Researcher: The target is a DUF4276 domain-containing protein from Bacteroidota.

Target sequence: MKKLIIICEGQTEQMFCEYILKPYLFYKNIEVENPLIIHTGGGIVPWRILKLQIENHYISDNNAFITTFIDYYGLPQGDHNYPDWVLAHYEANKSDTMAILEAGMKNSFTQSIATQFIPYIQLHEFEALVLSDINAFNSYYEPREYNSIDLATLCALDPESVNDGVLTAPSKRLKKIIRGYDKVNDGYELAKLAGLTIIRNRCPRFNNWLNQLENL

Starting minibinder: NKLEEQLNELMKEFAEYQARYDEVKERIDDDDGDDYDDEREIKELRDMMEELAVEIILAYFAYKRQQRREQQ

Here is the predicted structure of the unmutated complex.
Amino acid sequence: MKKLIIICEGQTEQMFCEYILKPYLFYKNIEVENPLIIHTGGGIVPWRILKLQIENHYISDNNAFITTFIDYYGLPQGDHNYPDWVLAHYEANKSDTMAILEAGMKNSFTQSIATQFIPYIQLHEFEALVLSDINAFNSYYEPREYNSIDLATLCALDPESVNDGVLTAPSKRLKKIIRGYDKVNDGYELAKLAGLTIIRNRCPRFNNWLNQLENL
Amino acid sequence: NKLEEQLNELMKEFAEYQARYDEVKERIDDDDGDDYDDEREIKELRDMMEELAVEIILAYFAYKRQQRREQQ
């Protein structure tokens, strides 16, 4: 059985990995550990700090594959911290931006670590994944808890294209639409209700990542 | 256990800086006293927490390696 370490940005990602990805990948003969990332304050993860954690996970178990489940929204903006940051941001398409950043992360390691490292940056937040299935929201909330027109408009958007602006981030939009939206518990429950099949169909980058993990 | 105590002390110190960071950041985000001193303090807190994060990571993995050896 292959071993996989998924370095999770936050509690919601850790819950999603623990209760949804871990059982799924176990069925694929992949044993998952899902540690929380160590942050540097304000939810910021400088590349130097993440790289050190990846290196130490490899040292502790050099037979394990290592991947990241980190939000683009949480990356340091404007200080050029991640490899190829400037080059990546010349791209108009955010998926291409992520691909360049991810390649830069992988290329920052020795060949032995790089061979076992699968970089992944989630566009734009975890909540983008739960926008995949409006029926999950209809099942989880009472109708009077949300604006149905605004929710339908949001869920009709391409989940991986919902942008990362302070007022336009998926989590901010959901807080305005849904009374009492709880980012951690509700995000996880909505993802569970949506299920991996729907999420993978709506989120090509996430689907490609999970394809890589299940074929280790 | 010296490594566990070291890790706990580092985590406590980090939490104190995080609390101050959150307080100053809230003032900046509310546009309520966003001046040079607040922006400077955010930068200094971020730098301190980054160095603490390095120490925490190294202590964490040293502790994990010690636990593996004691199980053998």

Modeller: The structures and outcomes here are all computed predictions, with nothing measured in a lab.

Researcher: The first step is I57V/F61Q. Binder I57 packs against target I38, L52 and Q53, and binder F61 against target N56 and H57. What happens?

Modeller: It ranks far lower than its parent, the starting design, and has no reliable pose. Both substitutions remove nonpolar surface from helix 2, which probably weakens the packing.

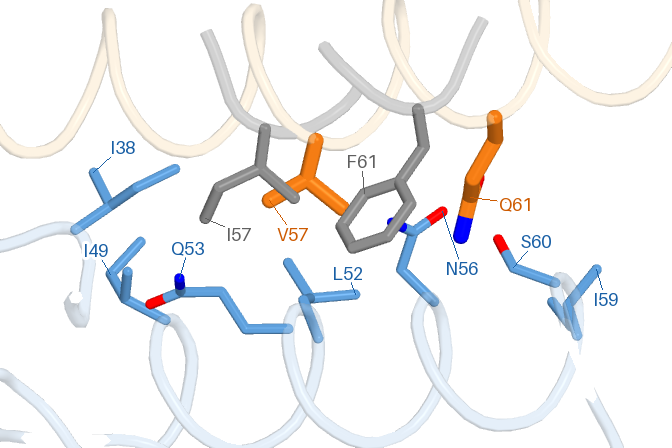
I57V/F61Q near target I38, L52, Q53 and N56, with old side chains gray, new ones orange and target residues blue. These views use one predicted model apiece and draw its polar contacts as dashes; the text counts only contacts that most of the models share.

Researcher: What about M49H/I57M? It changes I57 again, along with M49, which rests on target loop residue G41.

Modeller: The pair is predicted to be strongly deleterious, and the binder cannot be placed with confidence. Methionine may fit less well than branched isoleucine, though the histidine could also be responsible.

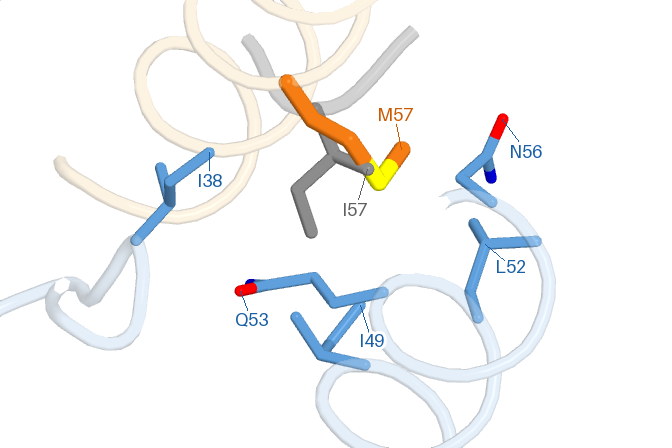
I57M among target I38, I49, L52 and Q53.

Researcher: On helix 1, F14 touches target T40 and Y21 touches target G42. How does F14N/Y21V fare?

Modeller: It ranks about level, so the parent stays. Neither new residue holds a steady contact, while binder R65 gains a hydrogen bond to target S60. The two rings seem dispensable, unless that bond offsets their loss.

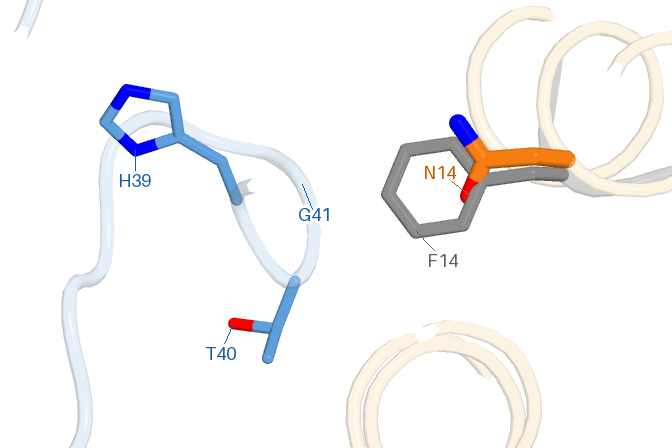
F14N beside target H39, T40 and G41.

Researcher: And E51K/F61Y? Binder E51 forms a salt bridge with target R48, and F61 lies against the target helix.

Modeller: That ranks far lower. The bridge disappears, as does binder F14's contact with target T40. Y61 packs against target Q53, N56 and H57, hydrogen-bonding to H57, and binder Y21 reaches target G41. Lysine may be repelled by R48, or the added hydroxyl may shift the fit.

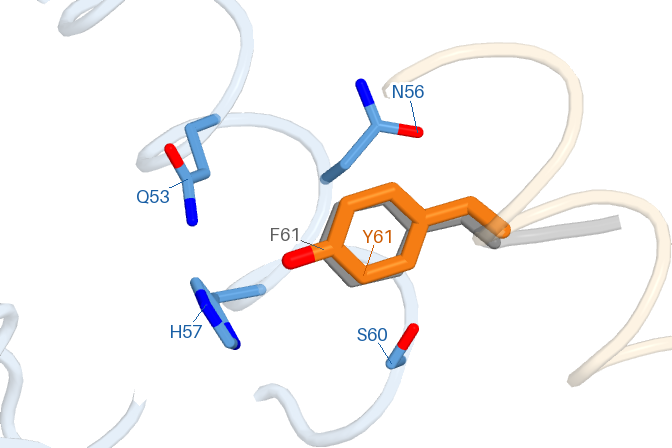
F61Y with target Q53, N56, H57 and S60.

Researcher: Binder E50 packs against target T40 and I49 and pairs with R48. Binder A53 grazes target I38, H39, T40 and I49. What does E50R/A53K do?

Modeller: It is predicted to be highly deleterious, leaving no dependable pose. Arginine probably turns attraction to R48 into repulsion, and lysine may not fit in alanine's space.

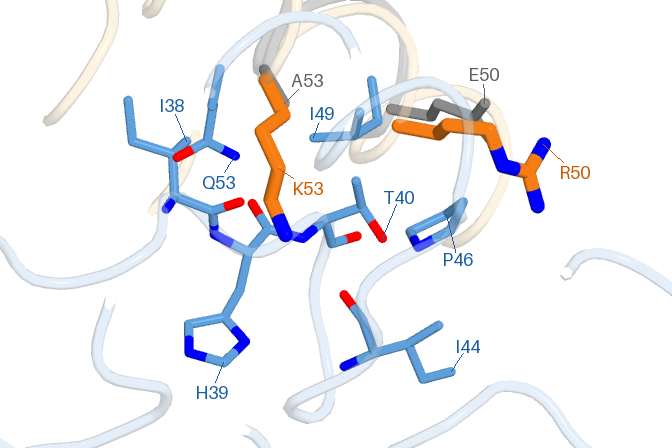
E50R/A53K laid onto the parent's pose, near target I38, H39, T40 and I49.

Researcher: What if M49H/E50L replaces the methionine on target G41 and the glutamate paired with target R48?

Modeller: The design ranks far lower, with its placement uncertain. Leucine can pack but cannot form a salt bridge, so the charge may matter. M49H is present too, which prevents a clean assignment.

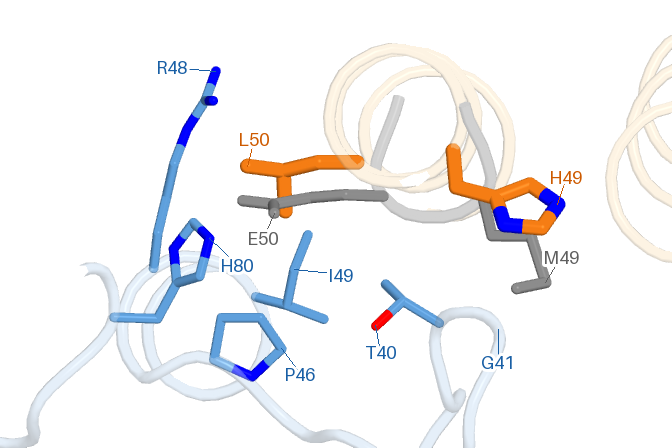
M49H/E50L near target T40, G41, R48 and I49.

Researcher: Next is Y21L/R46I. Binder Y21 sits on target G42, and binder R46 on target I44.

Modeller: This ranks far below the parent. L21 only brushes target G41 and G42, and I46 scarcely reaches I44. Since losing Y21 is tolerated in F14N/Y21V, I suspect isoleucine is too short at position 46 to meet the loop.

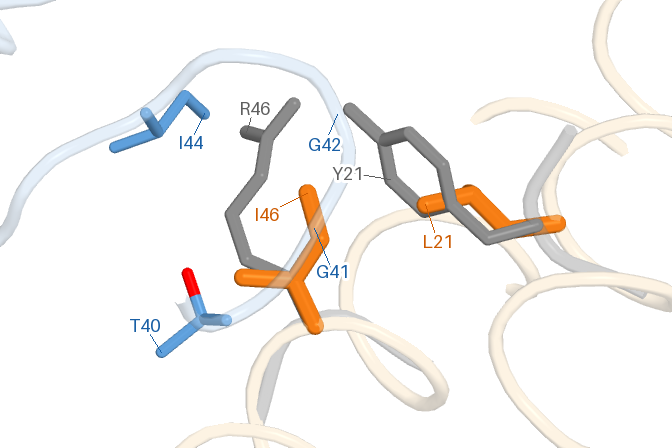
Y21L/R46I beside target G41, G42 and I44.

Researcher: How about F14K/K64Q? F14 leans on target T40, while K64, on helix 2, has no steady partner.

Modeller: It is predicted to be beneficial and becomes the parent. K14 still packs against T40 and adds a hydrogen bond to the backbone of target H39. Binder R65 gains hydrogen bonds to target N56 and S60, while binder R68 loses its bond to S60's backbone. Lysine's long stem and donor tip plausibly suit the loop, but neither substitution is isolated.

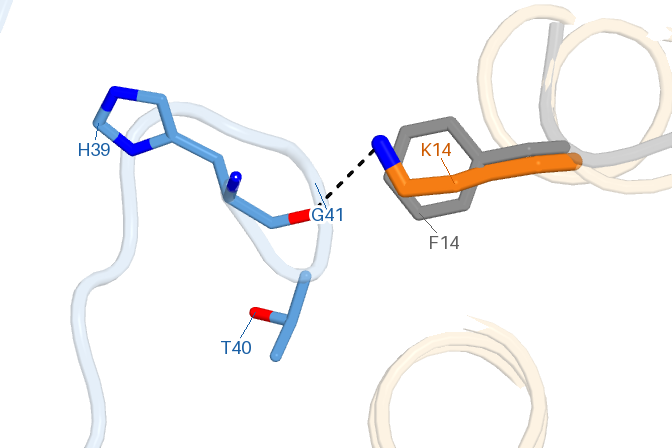
F14K next to target H39, T40 and G41.

Researcher: On this parent, V54 packs against target L52, and R68 skims target S60. What comes of V54I/R68K?

Modeller: The prediction is neutral, and the parent is kept. I54 touches target I49 as well as L52, and K68 stays marginal. Slightly more nonpolar bulk apparently fits without helping.

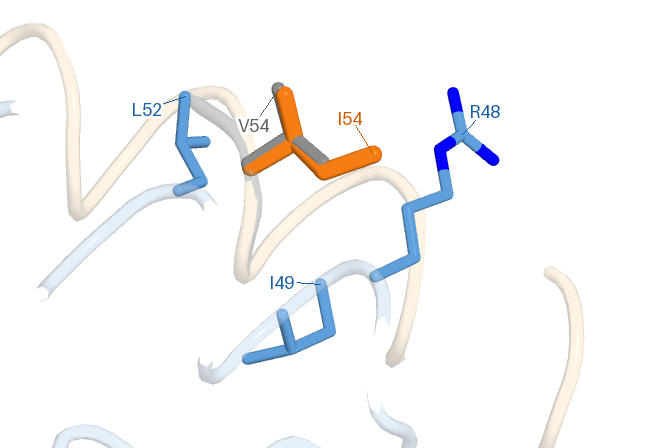
V54I with target R48, I49 and L52.

Researcher: And A53N/V54D, where the alanine now packs against target T40 and the valine against target L52?

Modeller: It ranks far lower, and no trustworthy pose emerges. Burying aspartate against leucine is probably costly, and asparagine may crowd the target loop.

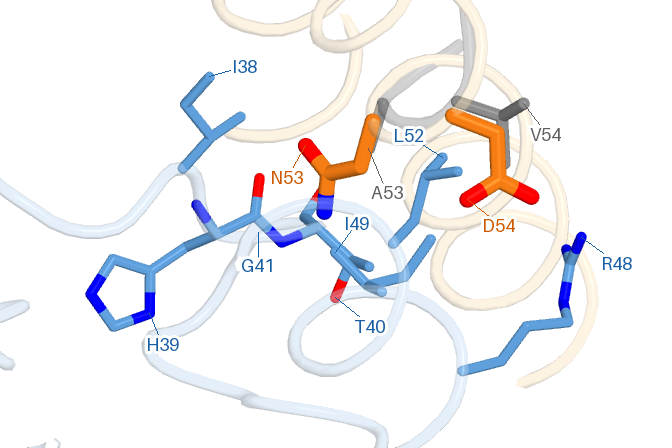
A53N/V54D laid onto the parent's pose, near target T40, I49 and L52.

Researcher: M49Y/R68A changes the residue on target G41 and the one skimming target S60. How does it compare?

Modeller: It ranks lower. Y49 covers target T40 and G41, A68 has no steady contact, and binder K14 loses its hold on target H39 and T40. The ring may displace the lysine from that loop.

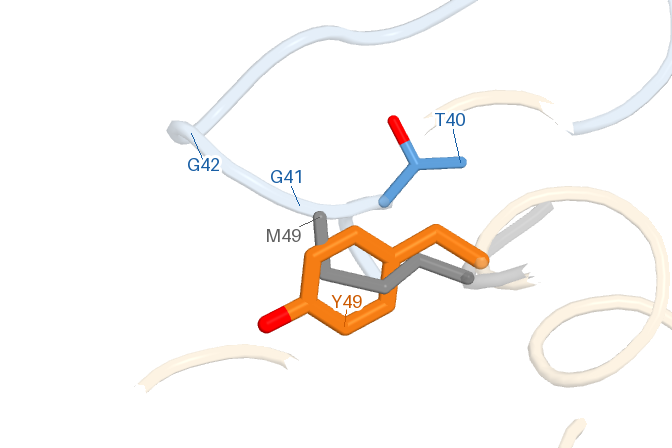
M49Y beside target T40, G41 and G42.

Researcher: What about R46Y/Q71A? R46 lies against target I44, and Q71, near the binder's end, has no lasting contact.

Modeller: This ranks higher and is carried forward as the parent. Y46 hydrogen-bonds to target T40 and packs against T40 and G42. Binder Q18 gains a bond to target G41's backbone, while binder E51 loses its salt bridge. A long, flat side chain with a polar tip likely suits this glycine-containing loop, though Q71A may contribute.

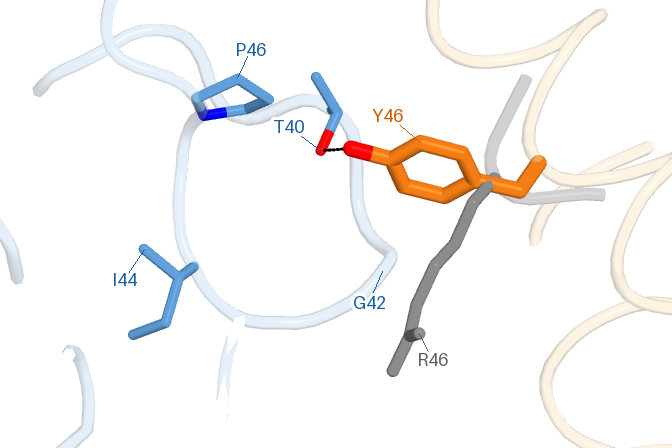
R46Y with target T40, G42 and I44.

Researcher: In Y36A/E51D, neither original helix 2 residue now touches the target steadily. What is the result?

Modeller: It is predicted to be neutral and is not kept. Neither replacement makes a steady contact, and binder E50 stops packing against target T40. Both substituted positions seem peripheral here.

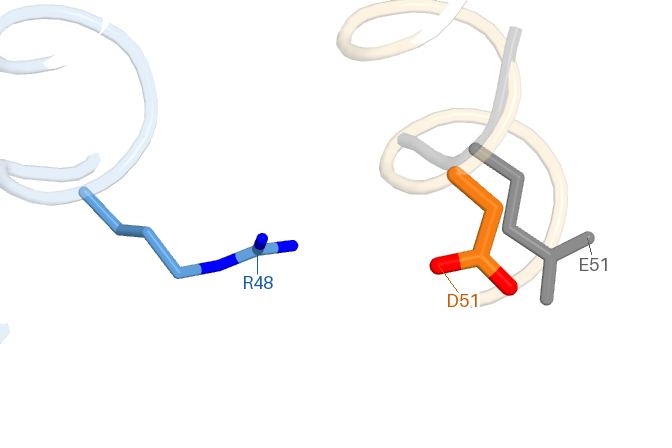
E51D near target R48.

Researcher: E16G/A59T changes a residue on each helix, both without a stable target contact. Where does it rank?

Modeller: About the same, leaving the parent in place. The new residues also make no steady contact, and the helices apparently tolerate them despite their lower helix propensity.

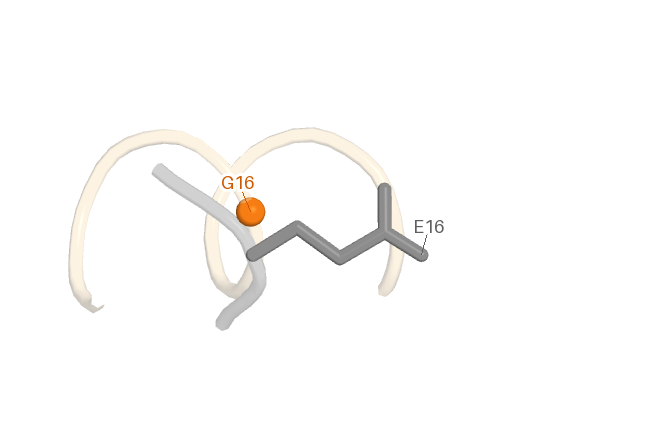
E16G, with no target residue close enough to draw.

Researcher: And L58N/R69A? L58 lightly touches target L52 and N56, and R69 has no steady partner.

Modeller: The ranking is essentially unchanged, so the parent stands. N58 hydrogen-bonds to target N56, and binder E51 regains its bridge to target R48. These polar gains may merely replace interactions with water.

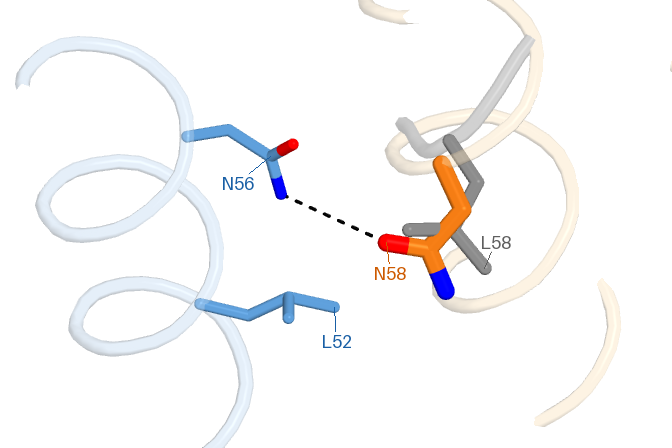
L58N beside target L52 and N56.

Researcher: What does Y21K/Y60D do? Binder Y21 rests on target G42, and binder Y60 on target I38.

Modeller: It is predicted to be strongly deleterious. K21 has no steady contact, and D60 hardly reaches I38. Binder Y46 leaves target G42 and binder R65 loses its bond to target S60, although other contacts form, including E51's salt bridge. Trading a ring for a charge beside nonpolar I38 is the likelier cause, but Y21K may share in it.

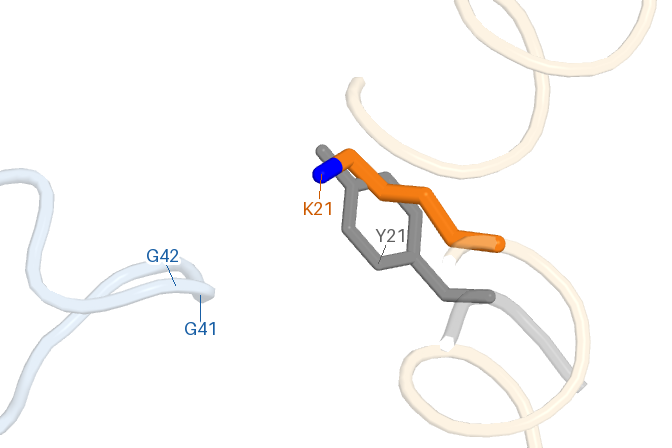
Y21K near target G41 and G42.

Researcher: Which design is best overall?

Modeller: The one carrying F14K/R46Y/K64Q/Q71A, which ranks far higher than the start and has a confidently predicted interface.

Final sequence: NKLEEQLNELMKEKAEYQARYDEVKERIDDDDGDDYDDEREIKELYDMMEELAVEIILAYFAYQRQQRREAQ

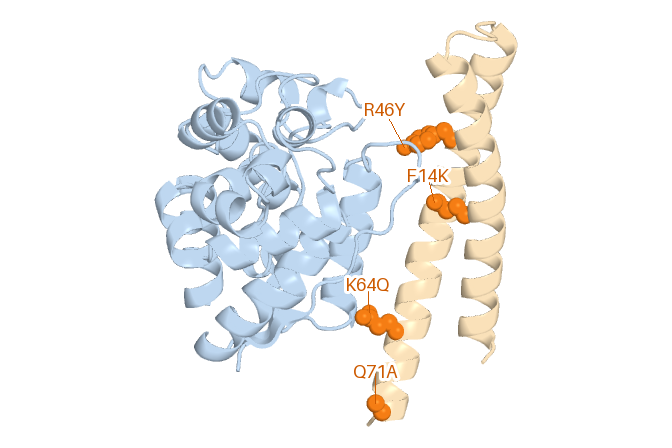
The final complex, with the target pale blue, the binder pale orange and side chains that differ from the start as orange spheres.

Researcher: What does this target want from a binder?

Modeller: The predictions favor a nonpolar face on helix 2, with binder V54, I57, Y60 and F61 covering target I38 and the helix from L52 to H57. Beside it, they favor a small residue at binder position 53 and an acidic one at 50, facing target R48. Along the target loop from H39 to G42, they favor side chains that both pack and hydrogen-bond, as binder K14, Q18 and Y46 do, with M49 alongside. Binder R65 bonds to target S60 at the other end.

Because the substitutions come in pairs, single-position lessons are inferences. They argue against positive charge at binder positions 50 and 51, aspartate at 54 or 60, larger residues at 53, rings at 49, a short branched residue at 46, and replacing I57 or F61. An extra contact alone does not guarantee a higher rank.